# Antibody Fv variants against a DUF1330 domain-containing protein

Target, a DUF1330 domain-containing protein: MPAAYALAHLHGRSPHPDVIEYLERIQATLDPFHGRFLIHGDTLEVVEGEWPGSVVLIEFPGGMADAREWYASPAYQDILALRTDHTDGDVILADGVGPGYDPLERAEKLRSADPTGYAR

Starting Fv, with each chain numbered sequentially: VH: EVQLVQSGAEVKKPGESLKISCKGSGYFFAVQWIGWVRQMPGKGLEWMGMIFPNNSKTYYSEKFKVQVTISADKSISTAYLQWSSLKASDTAMYYCARRRFVAPKAFDYWGQGTLVTVSS VL: DIVMTQTPLSLSVTPGQPASISCRSSQSLVTYMNRHGLHWYLQKPGQSPQLLIYEASKRASGVPDRFSGSGSGTDFTLKISRVEAEDVGVYYCMQSKGDINTFGQGTKVEIK

Structure prediction before any mutation:
């Protein structure tokens, strides 16, 4: 079963004690779902385009069911506004790929869906 | 792809009960609001209320709070609008729409509508 | 409930000409981080409403740049720089400042 991920692009924030409280409480909400931070910070290099702000990556080894149950859990929902009231950004939950994933499979799928080349 | 698919058109008589449905797919249904919007023939949009399926928290417009019941079953990604006793004045198109839980708190996806006709 | 008032209620426009719709709220729609709980929707004939502009001024995905929104506080404006035949329909403003949401009366836009 592939892991799942919570990925956040966080930008536009006001300094606020609530954000500190959120940071102090979030790991406890993740622990029942085996969530762990892989990336949590502002150290990044922009190589294409723009990425104002920071990135957060959280892994759920148990997959999408754990990620969804974490996000919906009473414990996480109780702290969510501490972040969202003071931070702009986007959060997604995404499936990881399994072992042996080959991007050539995606290339063949795209080629079959549009045999004339690029859609306009 | 986010979709909201509503139950089919209804033809009813005054005094009958009715429950119409809105099934969401392509997103984490439980953690986004579902709102219900009435449009009487030839008239504008009226917000009736909304529900957060994760915990069934519900808000109603004062106009509608004693006239309808809004409910949801997150296990099947479905929200409901129901009347215990229909009136001819309930004849209208009813839309469900997803309202974002966090800002921007807009109705970003809409169902196709359910036409309810109540006549003797 | 916050009252939303649109003007005009009906608008007849020559193709290619601009159109402007006003929306006023009975209370300020400013929310946290100086955002606005004000959104615009278009309902084309026979269709469901669709989100056009969110938070007063931001275009929803796929919305052409001839649509723009402006305003703050209690006064908001939707502009169409060059009206096309596909823009016919009823335009609604909607507030989401709190847990109770309300629509304006709608502005019907027609081609003359």
């Amino acid at each position: 079963m592939p892991a799942a991920y919570a990925l956040a692009h966080l930008h536009g924030r006001s300094p606020h004690p609530d954000v500190i409280e959120y940071l102090e409480r979030i790991q406890a909400t993740l622990d029942p779902f085996h969530g762990r931070f892989l990336i949590h910070g502002d150290t990044l290099e922009v190589v294409e385009g723009e990425w104002p702000g920071s990135v957060v990556l959280i892994e759920f080894p148990g997959g999408m069911a754990d990620a969804r149950e974490w996000y919906a859990s009473p414990a996480y929902q109780d702290i969510l506004a501490l972040r969202t009231d003071h931070t702009d950004g986007d959060v997604i939950l995404a499936d990881g790929v399994g072992p042996g994933y080959d991007p050539l499979e995606r290339a063949e799928k795209l080629r079959s869906a549009d045999p004339t080349g690029y859609a306009r | 792809e986010v979709q909201l698919v509503q139950s089919g058109a209804e033809v009813k008589k005054p005094g009958e009960s009715l429950k119409i449905s809105c099934k969401g797919s392509g997103y984490f249904f439980a953690v986004q609001w579902i709102g219900w919007v009435r449009q009487m023939p030839g008239k504008g949009l009226e917000w009736m209320g909304m529900i957060f399926p994760n915990n069934s928290k519900t808000y109603y417009s004062e106009k509608f709070k004693v006239q309808v019941t809004i409910s949801a079953d997150k296990s099947i990604s479905t929200a409901y609008l129901q009347w215990s006793s229909l009136k001819a004045s309930d004849t209208a198109m009813y839309y469900c729409a997803r309202r974002r839980f966090v800002a921007p708190k807009a109705f970003d996806y809409w169902g196709q509508g359910t036409l309810v006709t109540v006549s003797s | 409930d916050i009252v939303m008032t649109q003007t005009p209620l009906s608008l007849s426009v020559t193709p290619g000409q601009p159109a402007s719709i006003s929306c006023r709220s009975s209370q300020s729609l400013v929310t946290y981080m100086n955002r606005h709980g004000l959104h615009w929707y278009l309902q084309k004939p026979g269709q469901s409403p669709q989100l056009l502009i969110y938070e007063a001024s931001k275009r929803a995905s796929g919305v052409p740049d001839r649509f723009s929104g402006s305003g703050s506080g209690t006064d908001f404006t939707l502009k169409i720089s060059r009206v096309e035949a596909e823009d016919v329909g009823v335009y609604y403003c909607m507030q989401s400042k709190g847990d109770i949401n309300t629509f304006g009366q709608g502005t019907k836009v027609e081609i003359k």

All structures and binding outcomes described here are computed predictions, and none comes from an assay.

## 1. Light-chain R to Y at position 35

Substituting Y for light-chain R35, in CDR-L1, ranks worse than the starting design, which serves as the baseline. R35 forms a salt bridge with target D88, while the variant cannot be placed reliably on the target. A neutral ring cannot pair with a carboxylate as arginine does, which probably accounts for the decline. R35 stays.

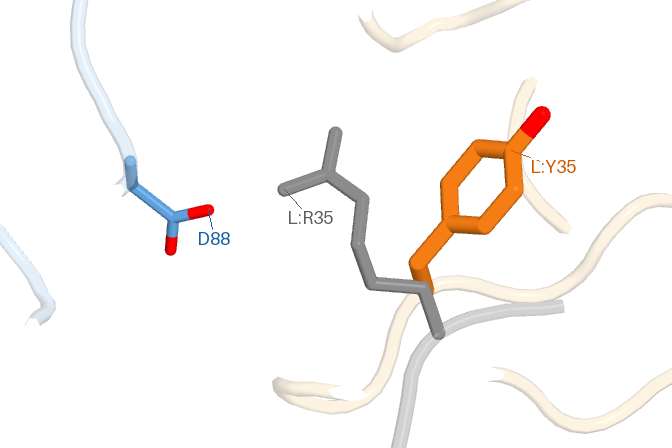
Light-chain R to Y at position 35, overlaid on the baseline pose, with the old side chain gray, the new one orange and target D88 blue. Each close-up shows one of several predicted models, with close polar atoms joined by dashes; the text counts only contacts that most of the models share.

## 2. Heavy-chain F to D at position 28

With D replacing heavy-chain F28 in CDR-H1, the variant scores below the baseline. The F28 ring rests against target R68 and Y71, both helical, and L93 on a strand. No dependable binding arrangement emerges with aspartate, which is likely too short and polar to cover this surface. F28 is retained.

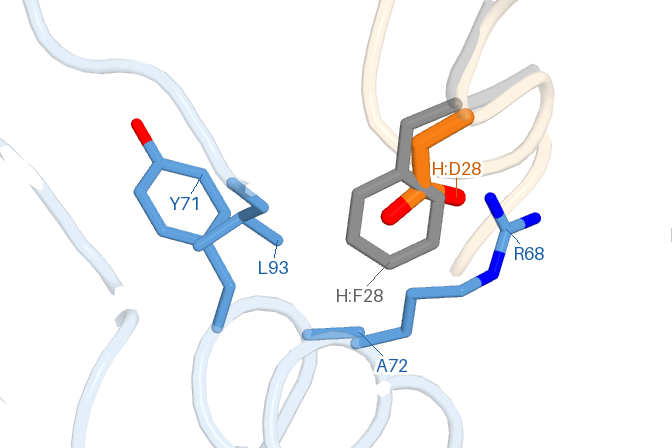
Heavy-chain F to D at position 28, overlaid on the baseline pose beside target R68, Y71, A72 and L93.

## 3. Heavy-chain N to L at position 54

The modelled interaction gets weaker when heavy-chain N54, in CDR-H2, becomes L. N54 lies against target A72 and hydrogen bonds to its backbone. The variant's placement is uncertain, but a leucine side chain cannot make that bond, suggesting that nonpolar contact alone is insufficient here. The baseline keeps N54.

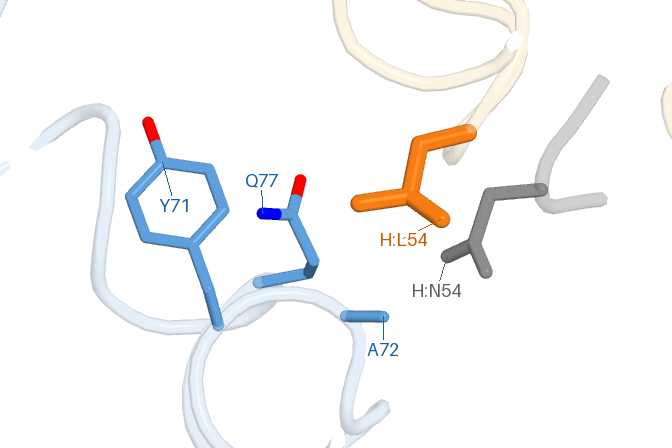
Heavy-chain N to L at position 54, with target Y71, A72 and Q77.

## 4. Light-chain T to I at position 31

Changing light-chain T31 to I in CDR-L1 is inferior by the score. T31 has no consistent contact with the target, and the variant has no well-defined pose, so the contacts do not explain the result. The substitution is dropped.

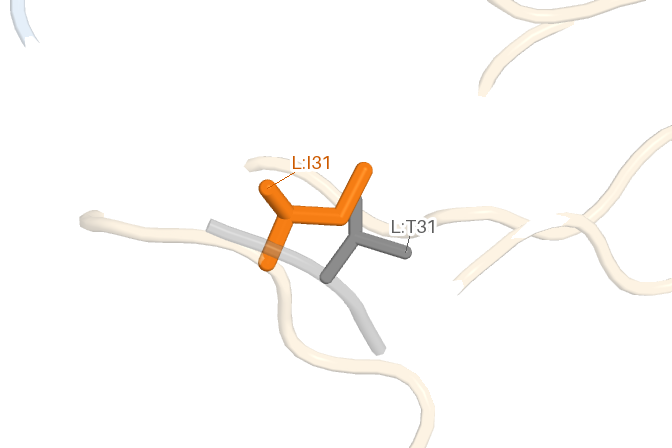
Light-chain T to I at position 31, with no target residue near enough to draw.

## 5. Heavy-chain A to R at position 103

Replacing heavy-chain A103 with R in CDR-H3 ranks far better than the baseline. Alanine makes no lasting contact, whereas arginine hydrogen bonds to the backbone of target T84, T87 and G89. Its length and multiple hydrogen-bond donors suit exposed carbonyl groups, a plausible source of the large gain.

Elsewhere, heavy-chain F101 gains contact with target Q77, and light-chain M33 loses contact with target T87. This variant becomes the baseline.

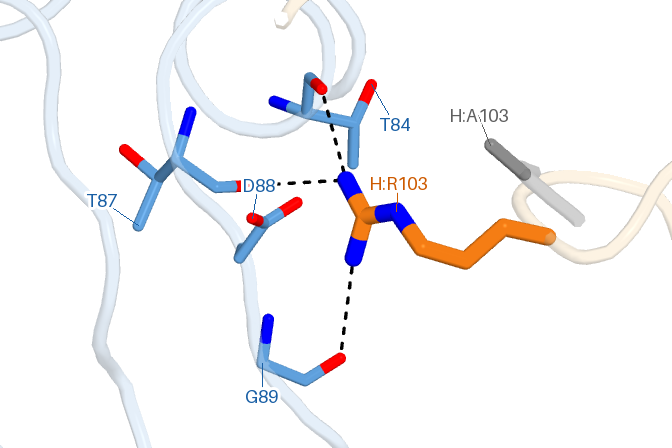
Heavy-chain A to R at position 103, with target T84, T87, D88 and G89.

## 6. Light-chain Y to K at position 32

The variant with K in place of light-chain Y32, in CDR-L1, scores above the baseline. Tyrosine simply leans on target D85; lysine preserves that contact and adds a salt bridge to the same residue. Light-chain M33 also regains its contact with target T87. Matching the target's negative charge is the likely benefit, and K32 is carried forward alongside heavy-chain R103.

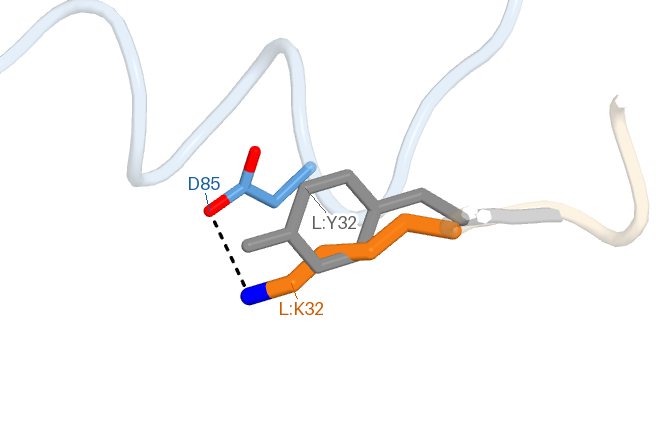
Light-chain Y to K at position 32, beside target D85.

## 7. Heavy-chain R to S at position 103

Exchanging heavy-chain R103 for S in CDR-H3 weakens the modelled interaction. In the current baseline, R103 hydrogen bonds to the backbone of target G89, while serine finds no regular partner. Heavy-chain F101 also trades its contact with target Q77 for one with Y71. Serine, like alanine, appears too short, so this position seems to need reach as well as polarity. R103 remains.

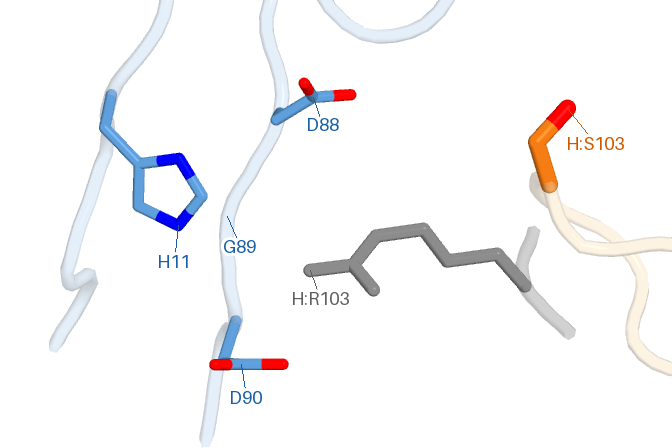
Heavy-chain R to S at position 103, with target H11, D88, G89 and D90.

## 8. Heavy-chain V to R at position 31

Putting R in place of heavy-chain V31, in CDR-H1, ranks far worse. Valine fits against Y71 and A72 on a target helix, and the variant yields no trustworthy pose. Arginine may be too bulky for this close approach, and its charge may be unwelcome near target R68. The baseline keeps V31.

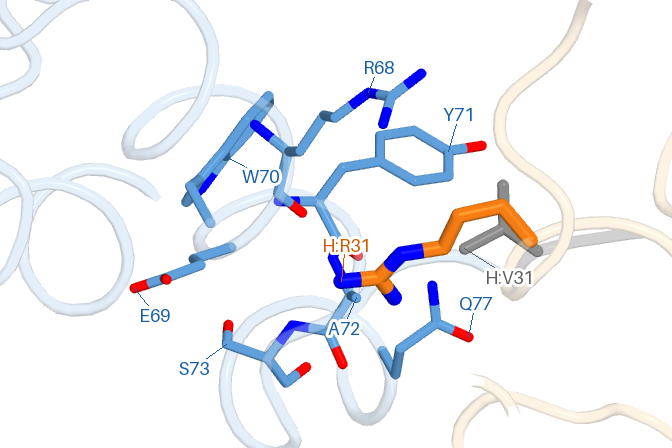
Heavy-chain V to R at position 31, overlaid on the baseline pose near target residues including R68, Y71, A72 and Q77.

## 9. Heavy-chain Y to L at position 27

The substitution of L for heavy-chain Y27 in CDR-H1 scores below the baseline. Neither residue engages the target consistently, so the contacts offer no explanation. Tyrosine might support the loop that presents heavy-chain F28, though this is conjecture. Y27 stays.

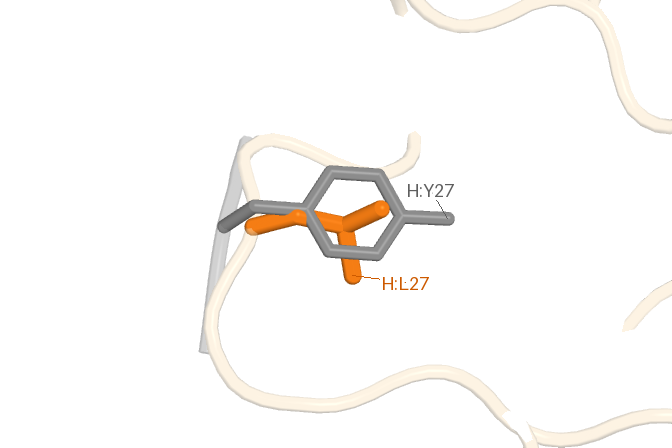
Heavy-chain Y to L at position 27, with no target residue close enough to show.

## 10. Heavy-chain F to L at position 28

When heavy-chain F28 in CDR-H1 becomes L, the modelled interaction gets much weaker. Leucine still meets target R68 and Y71 but no longer reaches L93, and heavy-chain N54 loses its packing against target A72. Together with the aspartate variant, this suggests that the site needs the size and flat shape of the ring as well as its hydrophobicity. F28 is kept.

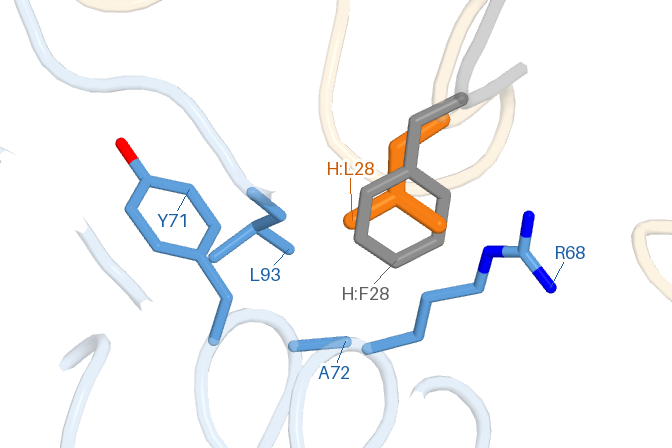
Heavy-chain F to L at position 28, with target R68, Y71, A72 and L93.

## 11. Heavy-chain N to H at position 54

Changing heavy-chain N54 to H in CDR-H2 is far inferior by the score. Asparagine touches target A72 and bonds to its backbone, whereas the histidine variant cannot be positioned with confidence. Histidine can donate a hydrogen bond, but its larger ring places the donor differently. Since leucine also ranks worse, the compact amide seems to matter, and N54 stays.

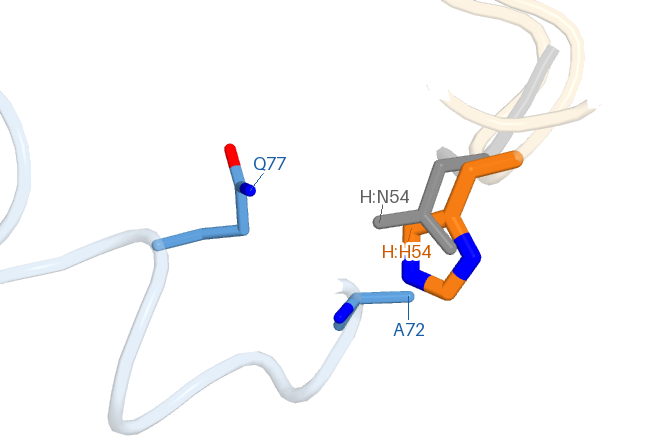
Heavy-chain N to H at position 54, beside target A72 and Q77.

## 12. Heavy-chain F to A at position 52

Trimming heavy-chain F52 to A in CDR-H2 ranks worse than the baseline. F52 only grazes target Q77, and alanine has no persistent contact. Heavy-chain F101 also loses its contact with Q77. The ring may help by supporting neighbouring antibody side chains more than by touching the target. F52 is retained.

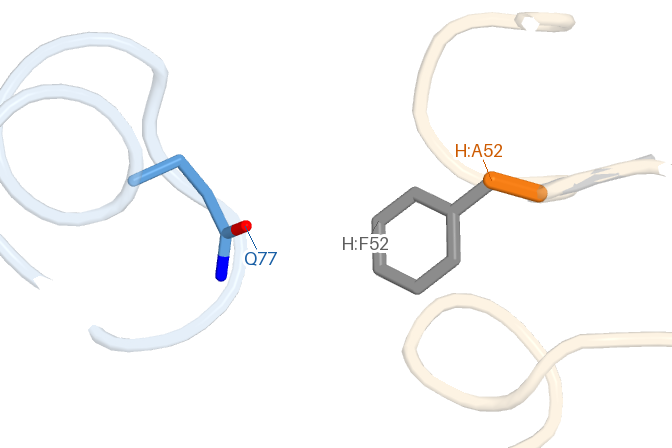
Heavy-chain F to A at position 52, with target Q77.

## 13. Heavy-chain F to Y at position 52

With Y replacing heavy-chain F52 in CDR-H2, the variant scores about level with the baseline. Where phenylalanine just brushes target Q77, tyrosine sits against it and forms a hydrogen bond. However, heavy-chain F101 loses its own contact with Q77, so the gain and loss may cancel. Either aromatic ring appears acceptable, and the baseline keeps F52.

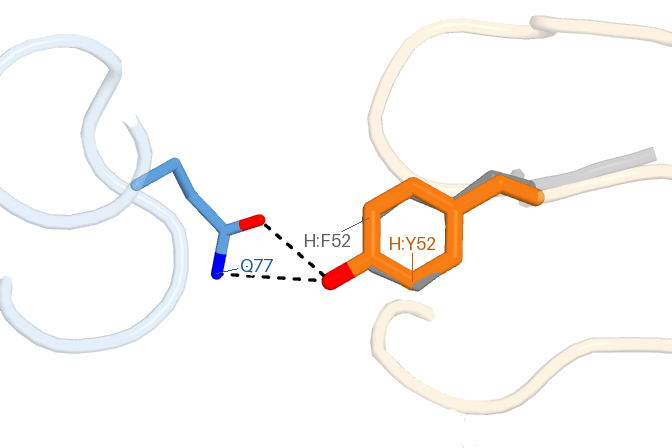
Heavy-chain F to Y at position 52, with target Q77.

## 14. Heavy-chain V to A at position 102

Shortening heavy-chain V102 to A in CDR-H3 scores far below the baseline. Valine presses against target T84, a contact that alanine does not sustain. In addition, heavy-chain F101 parts from target Q77, and heavy-chain R103 comes close to the similarly charged target R83. Lost packing and a shifted loop could both contribute. The substitution is not adopted.

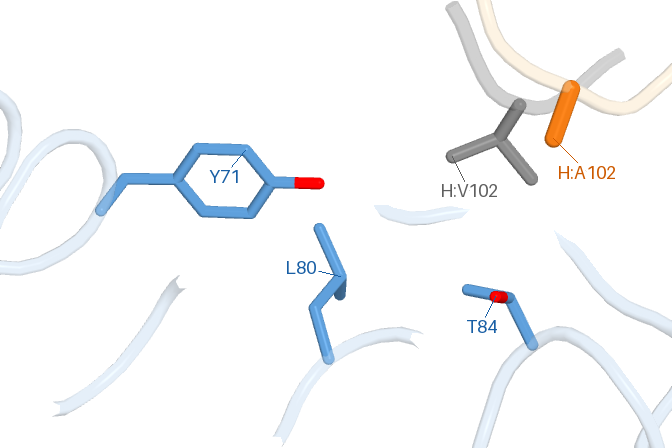
Heavy-chain V to A at position 102, with target Y71, L80 and T84.

## 15. Heavy-chain V to P at position 102

The modelled interaction gets stronger when heavy-chain V102 in CDR-H3 becomes P. Proline maintains valine's contact with target T84, and light-chain R35 gains hydrogen bonds to the backbone of target T84 and T87. The ring offers nonpolar bulk that alanine lacks and restricts the backbone, which may settle the loop in a favorable shape. P102 enters the baseline.

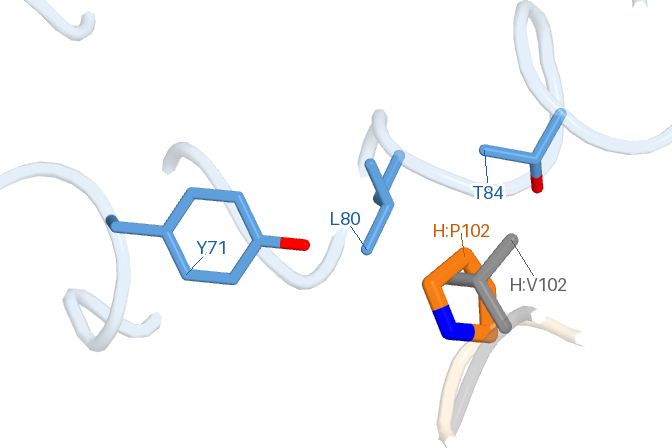
Heavy-chain V to P at position 102, with target Y71, L80 and T84.

## The best-ranked design

The best design overall combines heavy-chain A to R at position 103, heavy-chain V to P at position 102 and light-chain Y to K at position 32. It ranks far better than the start, and its interface is predicted with moderate confidence.

Final sequence: VH: EVQLVQSGAEVKKPGESLKISCKGSGYFFAVQWIGWVRQMPGKGLEWMGMIFPNNSKTYYSEKFKVQVTISADKSISTAYLQWSSLKASDTAMYYCARRRFPRPKAFDYWGQGTLVTVSS VL: DIVMTQTPLSLSVTPGQPASISCRSSQSLVTKMNRHGLHWYLQKPGQSPQLLIYEASKRASGVPDRFSGSGSGTDFTLKISRVEAEDVGVYYCMQSKGDINTFGQGTKVEIK

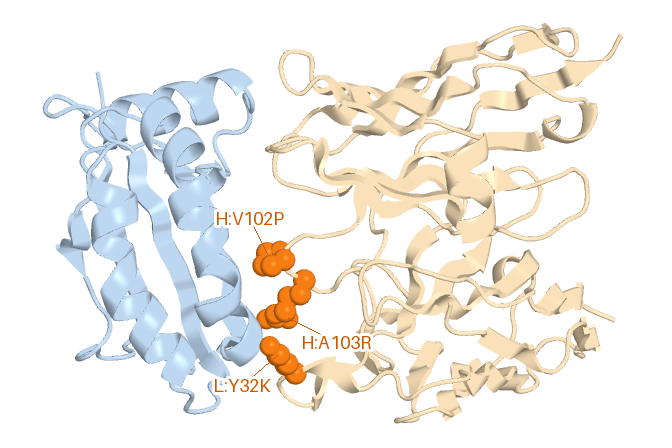
The whole final complex, with the target pale blue, the antibody pale orange and the side chains that differ from the start as orange spheres.

## What the predictions favor for this target

Around target R68, Y71, A72 and L93, the predictions favor a close fit from the heavy chain: an aromatic F28, a small hydrophobic V31, and an N54 amide that bonds to the backbone of A72.

In CDR-H3, heavy-chain F101 covers target Q77 and L80, although no variant tests it. Heavy-chain position 102 favors a compact residue that still reaches target T84, with proline ranking above valine. Heavy-chain position 103 favors the long, positively charged arginine. Its partners vary between models, from backbone groups to a salt bridge with target D88 in the final design, so the preference is clearer than the geometry.

Target D85 and D88 favor positive charges, supplied by light-chain K32 and R35. Between these, the untested light-chain M33 lies against target R13, D85, H86 and T87.

On the heavy chain, the predictions argue against giving up the ring at 28 or 52, placing a long charged residue at 31, replacing the amide at 54 with a bulkier group, or using very small side chains at 102 and 103. They also disfavor tyrosine in place of light-chain R35. Even heavy-chain Y27 and light-chain T31, which have no regular target contact, deserve caution, since the one substitution tried at each ranks worse.